A leucine in a loop of the target lies against the second helix of the starting binder, near the middle of the modelled interface. The target is a CARD domain-containing protein from Hyloidea, possibly just one domain of it, and the binder is an 89-residue helical minibinder.

Target: MLSSLYLSVSGCASQEPAKREDQGAAAGDEKHFVDKHRTDLIQRVTLVAPILDDLLQMRLLPCEAYDTVRSINTNQEKMRALYDHVKSWGNKDKDKFLQSLRRHNSPLIRDLEEAKA

Starting binder: NRREIEYFLYQEYIKALFLLTNTAYQEYRSSVQNFRRFLAQASNPRERRRVRRIFRLTVRDILRDFRERYRRARRAYRQALREFRRAAQ

The predicted pose of the binder on its target:
């Protein structure tokens, strides 16, 4: 019931999970930014809730997974649980995750991008 | 009865506010922990200024996100209450 009132704001109750668009040839040596920085992002991302909202609306995260991750008490464990889903995503979906990271945790993402430039 | 349902809606709203507040508090605690750790690792004044800036902006963003979520929860509660009262007439 709490999640019902809360979900009426977020829209989770009415959402179907999206199909993933690819399992493409993301092979080889060049890791996606979110995979390359997995440890840093798990440890340093603080605003996780708005990212989960974005991923739910983009249908990258099913409602059950969204609720489960939202219920976790610490940011690090939220991010670890999220990465259990992200690790199987194709590069297009990982790009959407990165865009959400940039939107909601801009100071951190800028820091990570500048350090590697 | 109607009064019991209105009380239930209010209890759900208070529970949502508690969760929003706890989420923001945990974000703040995490940002302080990160700030302390990276400030200790900074080797020059430029890096220290960078770490302080990231912390300040992160805390600002936490507060902004909390206020927005609070407004959304309040609106949802008020709408649910209005809809129930209209249907109960």
């Amino acid at each position: 019931m709490l999640s019902s009132l809360y979900l009426s704001v977020s829209g989770c109750a009415s959402q179907e999970p999206a199909k993933r668009e690819d399992q493409g040839a993301a092979a080889g040596d060049e890791k996606h930014f979110v995979d390359k920085h997995r440890t840093d992002l798990i440890q340093r991302v603080t605003l996780v809730a708005p990212i989960l909202d974005d991923l739910l609306q983009m249908r990258l995260l099913p409602c059950e997974a969204y609720d489960t991750v939202r219920s976790i008490n610490t940011n690090q464990e939220k991010m670890r649980a999220l990465y259990d889903h992200v690790k199987s995503w194709g590069n297009k979906d990982k790009d959407k995750f990165l865009q959400s990271l940039r939107r909601h945790n801009s100071p951190l993402i800028r820091d990570l991008e500048e350090a590697k430039a | 009865n109607r009064r019991e349902i209105e009380y239930f809606l209010y209890q759900e709203y208070i529970k949502a506010l508690f969760l929003l507040t706890n989420t923001a508090y945990q974000e703040y605690r995490s940002s302080v922990q990160n700030f302390r750790r990276f400030l200790a690792q900074a080797s020059n004044p430029r890096e220290r200024r960078r770490v302080r800036r990231i912390f300040r902006l992160t805390v600002r963003d936490i507060l902004r996100d909390f206020r927005e979520r609070y407004r959304r929860a309040r609106r949802a509660y008020r709408q649910a209450l209005r809809e129930f009262r209209r249907a109960a007439q």

All structures and binding effects here are computed rather than measured, and they may be mistaken. Each step mutates the binder and is compared with the parent sequence, the best design up to that point.

## Step 1: R72Y

Binder R72, on helix 2, only grazes target V9 and D53. R72Y is predicted to be harmful. The tyrosine packs on V9, but binder E12 loses its contact with target M1. Removing a positive charge near the acidic D53 may cost more than the ring gains.

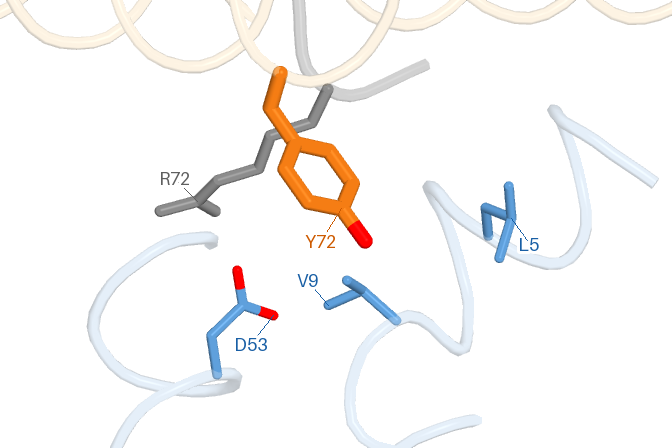
R72Y beside target L5, V9 and D53, with the old side chain in gray, the new one in orange and target residues in blue. Throughout, dashed lines are the polar contacts of just the one model drawn; the description keeps to bonds found in a majority of the models.

## Step 2: K15M/L19I/D61F

Binder K15 and L19, on helix 1, have no steady contacts, while D61 on helix 2 lies against the loop leucine, target L47. With K15M/L19I/D61F, predicted binding is reduced. The model cannot place the binder reliably, so there are no new contacts to interpret.

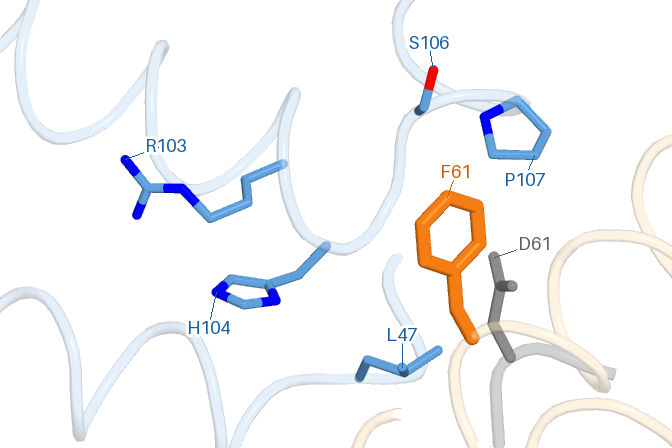
D61F with target L47, R103, H104, S106 and P107.

## Step 3: E12D/D61N/I62T

Binder E12 rests on target M1 and L2, and both D61 and I62 touch target L47. E12D/D61N/I62T is predicted to bind much more weakly, with no dependable pose. A polar threonine may suit the leucine poorly, though the shortened acid or the lost charge could matter as much.

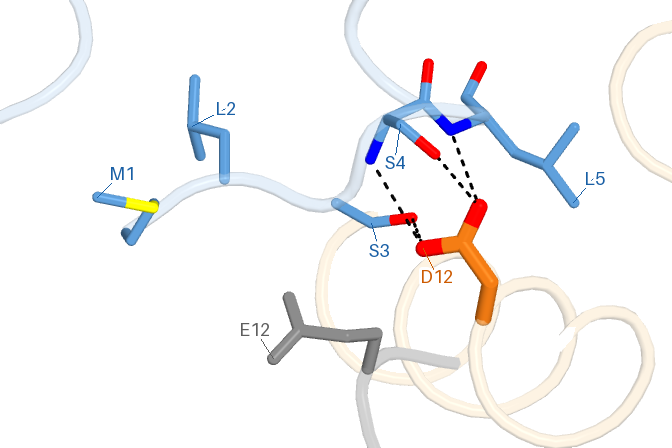
E12D with target M1, L2, S3, S4 and L5.

## Step 4: F38T/D65T

Binder F38 lies against target R44, and D65 against target L47 and P50. F38T/D65T is predicted to be very harmful, and the docking becomes uncertain. Threonine branches close to the backbone and is a poor helix former, which could be a problem at either position.

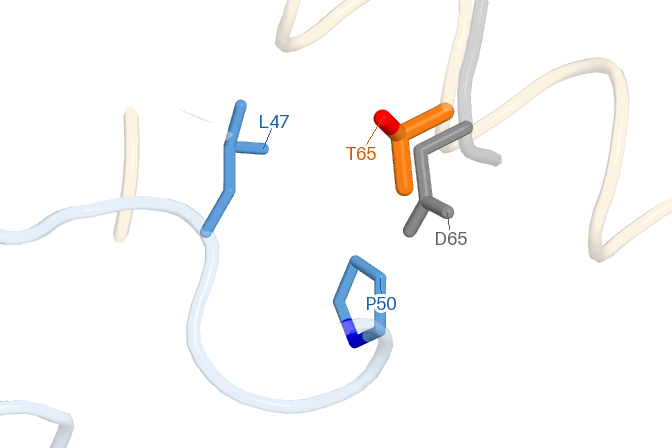
D65T with target L47 and P50.

## Step 5: A16V/I54F

Binder A16 just brushes target L2, and I54 contacts target D111. Predicted binding is sharply reduced by A16V/I54F. Both mutations add bulk, but without a reliable pose neither can be singled out.

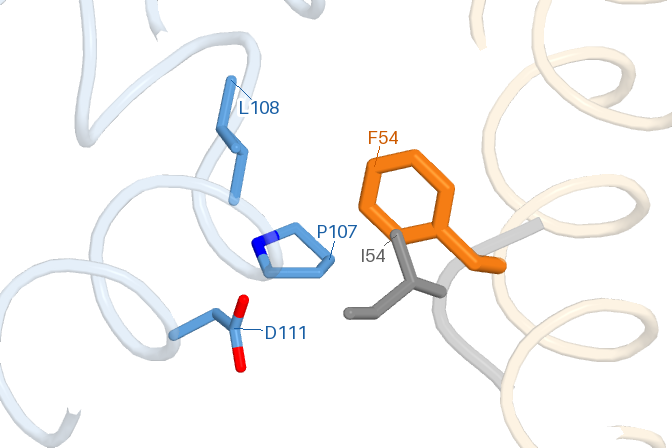
I54F with target P107, L108 and D111.

## Step 6: T23D/E27Q/I54Y

Binder T23 is at the edge of contact with target A49, E27 lies on target T46, and I54 meets target D111. The T23D/E27Q/I54Y variant is predicted to bind more weakly. Its placement is unresolved, which leaves the effect of each mutation unknown.

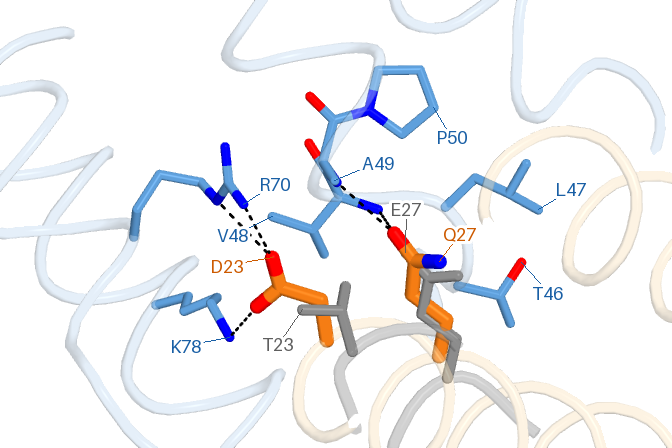
E27Q and T23D with target T46, L47, V48, A49, P50, R70 and K78.

## Step 7: K15I

Binder K15 has no consistent partner on the target. K15I is predicted to be harmless, but offers no advantage and is not kept. The isoleucine touches target S3, binder Y13 and L19 reach target L5 and Y6, and E12 leaves target M1. These extra contacts do not translate into a predicted gain.

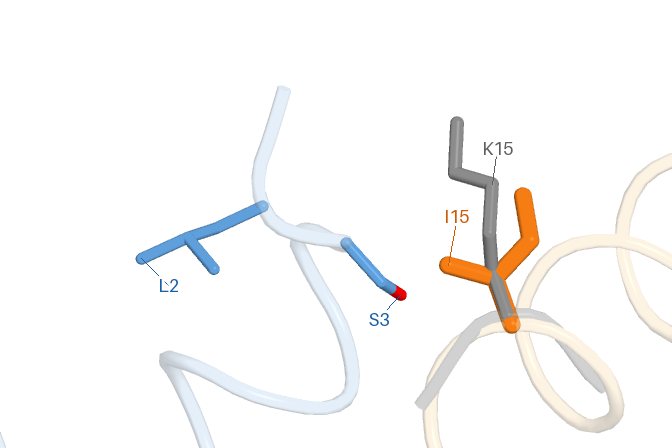
K15I with target L2 and S3.

## Step 8: I54Y/I62V

Binder I54 sits against target D111, and I62 against target L47. I54Y/I62V is predicted to be very harmful, and no trustworthy pose emerges. This is the second large setback that includes a smaller residue at 62, hinting that L47 needs the full isoleucine, although both came with other mutations.

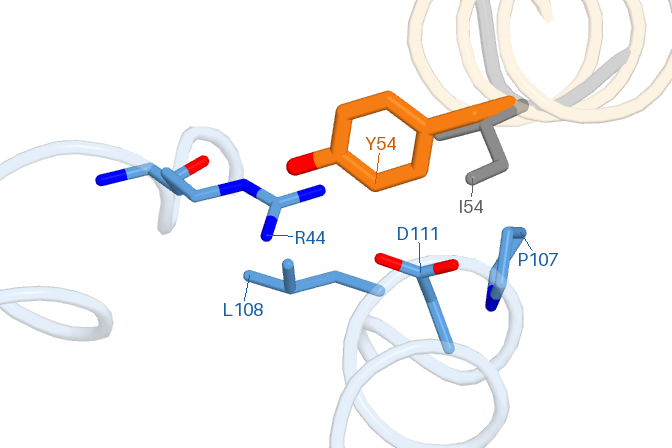
I54Y, laid onto the parent's pose, with target R44, P107, L108 and D111.

## Step 9: Q26E

Binder Q26, on helix 1, makes only glancing contact with target N73 and N75. Predicted binding is improved by Q26E, which becomes the parent sequence.

The glutamate lies against target N73 and T74 and hydrogen bonds to the backbone of N75. A carboxylate is a strong acceptor for a backbone NH, which plausibly explains the gain. Binder A16 and E27 also pick up target L5 and L47, while E12 loses M1.

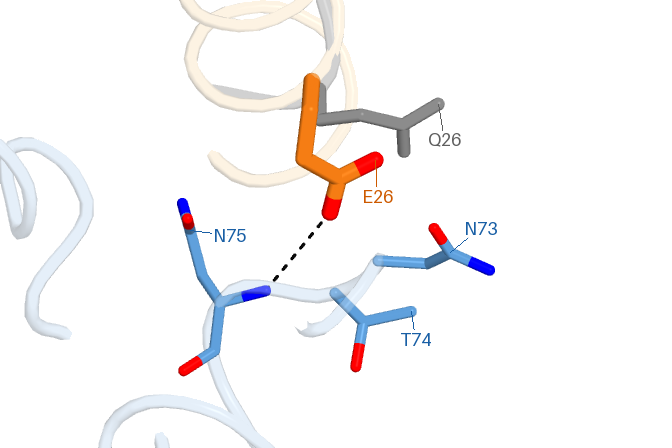
Q26E with target N73, T74 and N75.

## Step 10: I54Y

Binder I54 still touches target D111 in the new parent. On its own, I54Y is predicted to be harmful. The binder adopts a different pose, in which the tyrosine hydrogen bonds to target T46 and N105 and packs against L47, N105 and P107. In this background the ring seems to be accommodated only by shifting the interface.

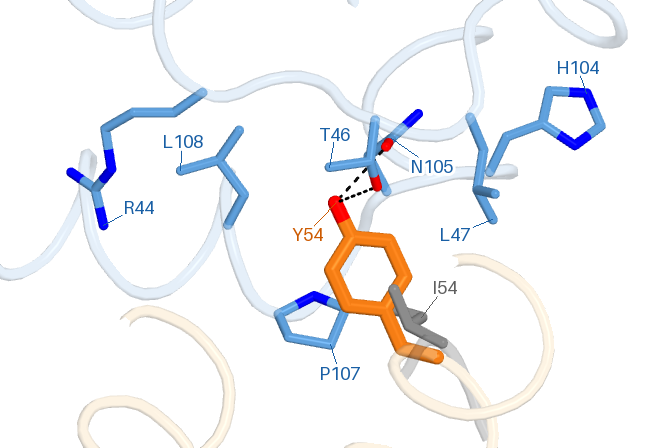
I54Y, with the old binder laid onto the new pose, beside target R44, T46, L47, H104, N105, P107 and L108.

## Step 11: L57I

Binder L57 rests on target P107. The L57I variant is predicted to bind far more weakly. Isoleucine still reaches P107, and the only contact lost is between binder A16 and target L5, so the contacts do not explain a drop this large. Branching next to the helix backbone may be unwelcome here.

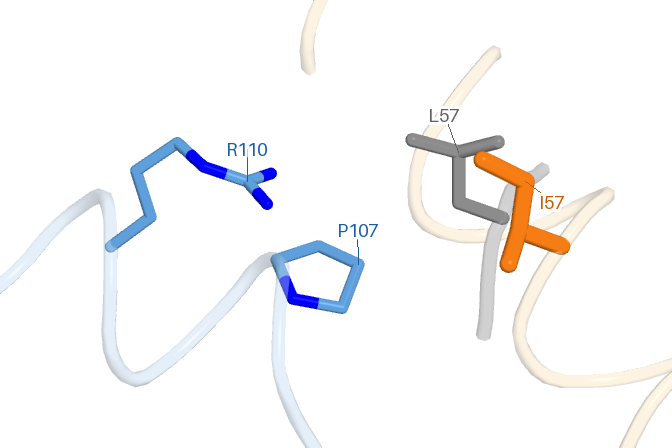
L57I with target P107 and R110.

## Step 12: T23D/L57E

Binder T23 skims target A49 and R70, and L57 covers target P107. T23D/L57E is predicted to be helpful, and both mutations join Q26E in the parent sequence.

D23 packs on A49 and forms a salt bridge with R70, while E57 keeps the P107 contact and forms a salt bridge with target R110. Binder E12 gains hydrogen bonds to target S3 and S4, though A16 and S30 lose their contacts with target L5 and N75. Pairing acids with target arginines is the likely benefit, but the two mutations cannot be credited separately. T23D was also part of step 6, so its value may depend on the accompanying mutations.

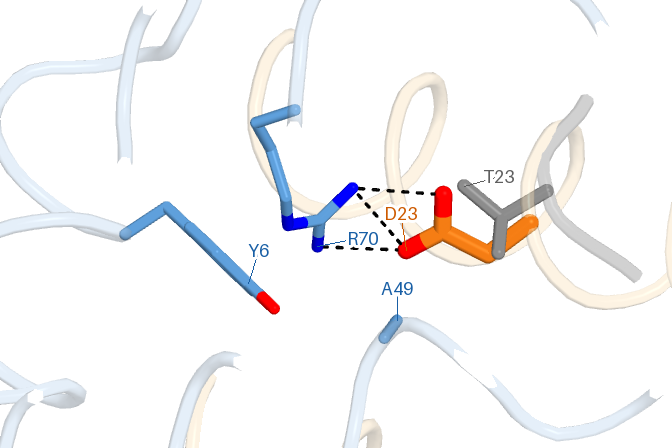
T23D with target Y6, A49 and R70.

## Step 13: R50K/I54Y/D65S

Binder R50 forms a salt bridge with target D111, I54 touches the same aspartate, and D65 lies on target L47 and P50. The R50K/I54Y/D65S variant is predicted to bind more tightly and becomes the parent sequence.

K50 makes no lasting contact, but Y54 now spreads across target P107, L108 and D111. S65 keeps P50 and hydrogen bonds to target H104, and binder D61 engages H104 and the backbone of target S106. Binder E27 and N34 give up contacts with target T46 and R44, and E12 loses a hydrogen bond to S3.

Helix 2 appears to settle toward the H104 to D111 stretch. Since I54Y alone was predicted to be harmful, the ring probably needs the smaller residue at 65, the change at 50 or the acids from step 12.

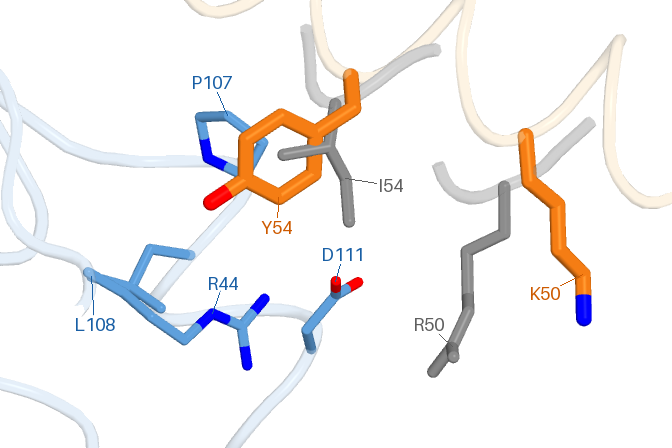
I54Y and R50K with target R44, P107, L108 and D111.

## Step 14: K15R/S31A/K50R

In this parent, binder K15 touches target S3, S31 grazes target T46, and K50 has no regular partner. Predicted binding is unchanged by K15R/S31A/K50R, so the parent stays.

R15 leaves S3, A31 remains marginal, and R50 only brushes target D111, suggesting that the old salt bridge is dispensable. Binder T58 gains target T46, while E12, Y13 and L19 lose contacts with target S4, L5 and R70.

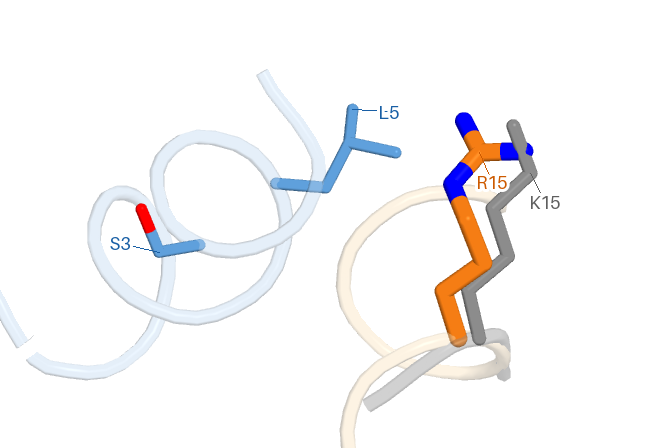
K15R with target S3 and L5.

## Step 15: E57M/D61S

Binder E57 touches target P107 and pairs with R110, while D61 lies against target H104 and hydrogen bonds to S106. E57M/D61S is predicted to be very harmful. Methionine retains the P107 contact but cannot form the salt bridge, and the serine scarcely reaches its neighbours. Losing both polar anchors probably explains the result, with their shares unknown.

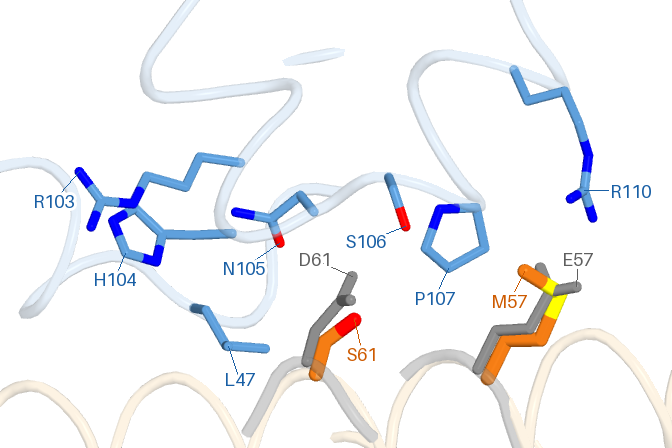
D61S and E57M with target L47, R103, H104, N105, S106, P107 and R110.

## Step 16: L9Y/Y77T

Binder L9 brushes target L5, and Y77 packs against it. L9Y/Y77T leaves predicted binding essentially unchanged and is not carried forward. Y9 finds no partner, T77 hardly reaches L5, and binder Y13 loses it too. Packing around this leucine apparently contributes little.

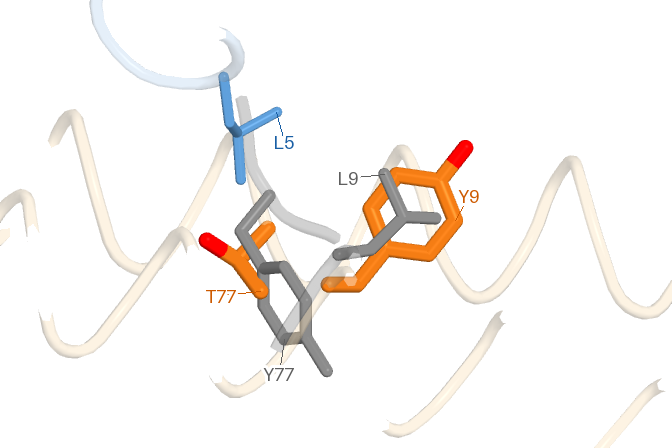
Y77T and L9Y with target L5.

## Step 17: F8Q/R53G

Binder F8 barely meets target S4, and R53 sits near the like charge of target R110. F8Q/R53G is predicted to be harmless, and the parent is retained. Neither new residue holds a contact, although binder E12 regains a hydrogen bond to target S3. Any relief of repulsion may be small, or offset by putting glycine in a helix.

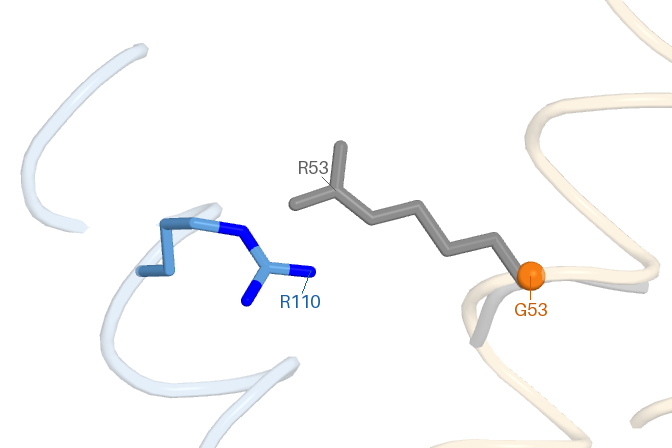
R53G with target R110.

## Step 18: S30H

Binder S30 is only loosely in touch with target T46 and N75. With S30H, predicted binding is about the same, and the mutation is not adopted. The histidine hydrogen bonds to N75, but such a bond at the rim may merely replace one with water.

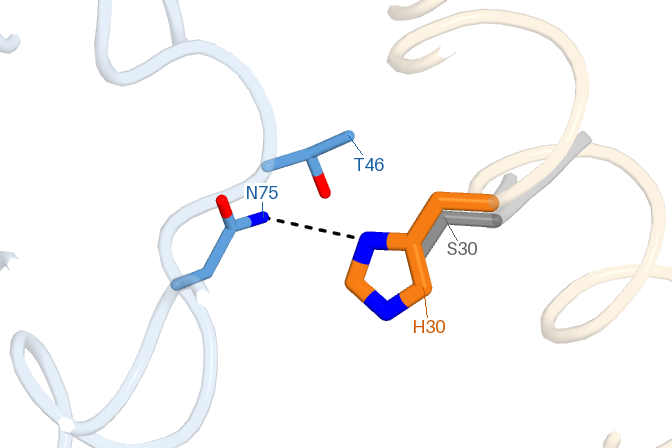
S30H with target T46 and N75.

## Step 19: D23Q/E57K/E68L

Binder D23, E57 and E68 form salt bridges with target R70, R110 and R103, respectively, and D23 and E57 also touch target A49 and P107. Predicted binding is greatly reduced by D23Q/E57K/E68L, and the model no longer settles on a pose. All these acids are gone and a lysine occupies the position that faced R110, so lost charge complementarity is the likely cause.

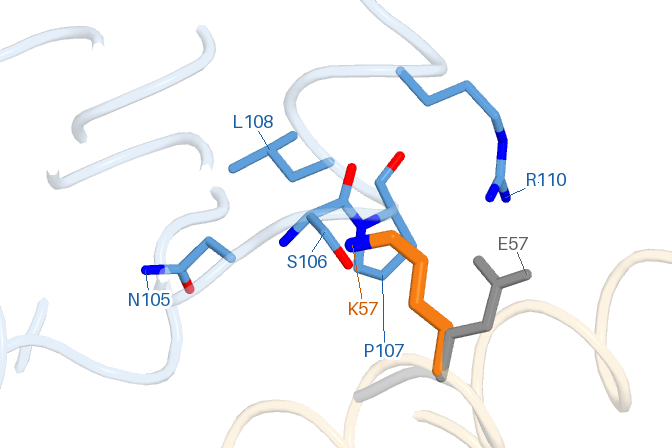
E57K, laid onto the parent's pose, with target N105, S106, P107, L108 and R110.

## The final design

The best design comes from step 13 and carries T23D/Q26E/R50K/I54Y/L57E/D65S. It is predicted to bind much more tightly than the starting binder, with a confidently modelled interface.

Final binder: NRREIEYFLYQEYIKALFLLTNDAYEEYRSSVQNFRRFLAQASNPRERRKVRRYFRETVRDILRSFRERYRRARRAYRQALREFRRAAQ

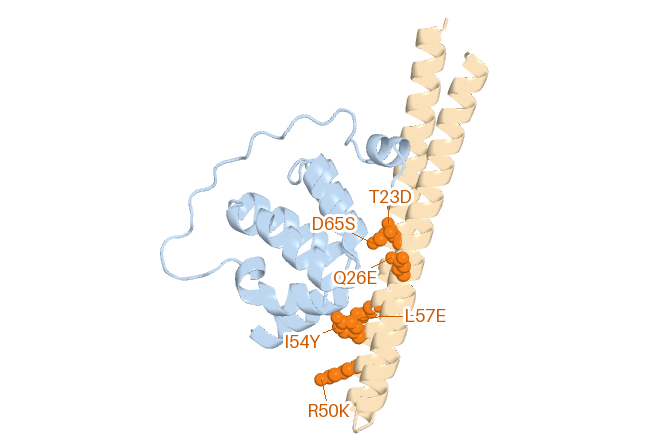
The final complex, with the target in pale blue, the binder in pale orange and side chains that differ from the start as orange spheres.

## What the target wants

The predictions favor acids facing the target's arginines: binder D23 at R70, E57 at R110 and E68 at R103. Binder D61 hydrogen bonds to target S106, and a small, polar S65 fits against target P50 and H104. This evidence comes from combined mutations, so it supports the set more firmly than any one member. E26 is predicted to help on its own, although its contacts do not persist in the final model.

For packing, the models favor I62 against target L47, and Y54 across target P107 and L108 only in company with the other retained mutations. Helix 1 covers target Y6 with A16, L19 and L20, and E12 hydrogen bonds to target S3 and S4. The substitutions tried at binder positions 8, 9, 30, 31, 53 and 77, and K15I or K15R, make little predicted difference.

The predictions argue against stripping out the interface acids, placing isoleucine at 57 or swapping R72 for tyrosine, and less conclusively against shrinking I62.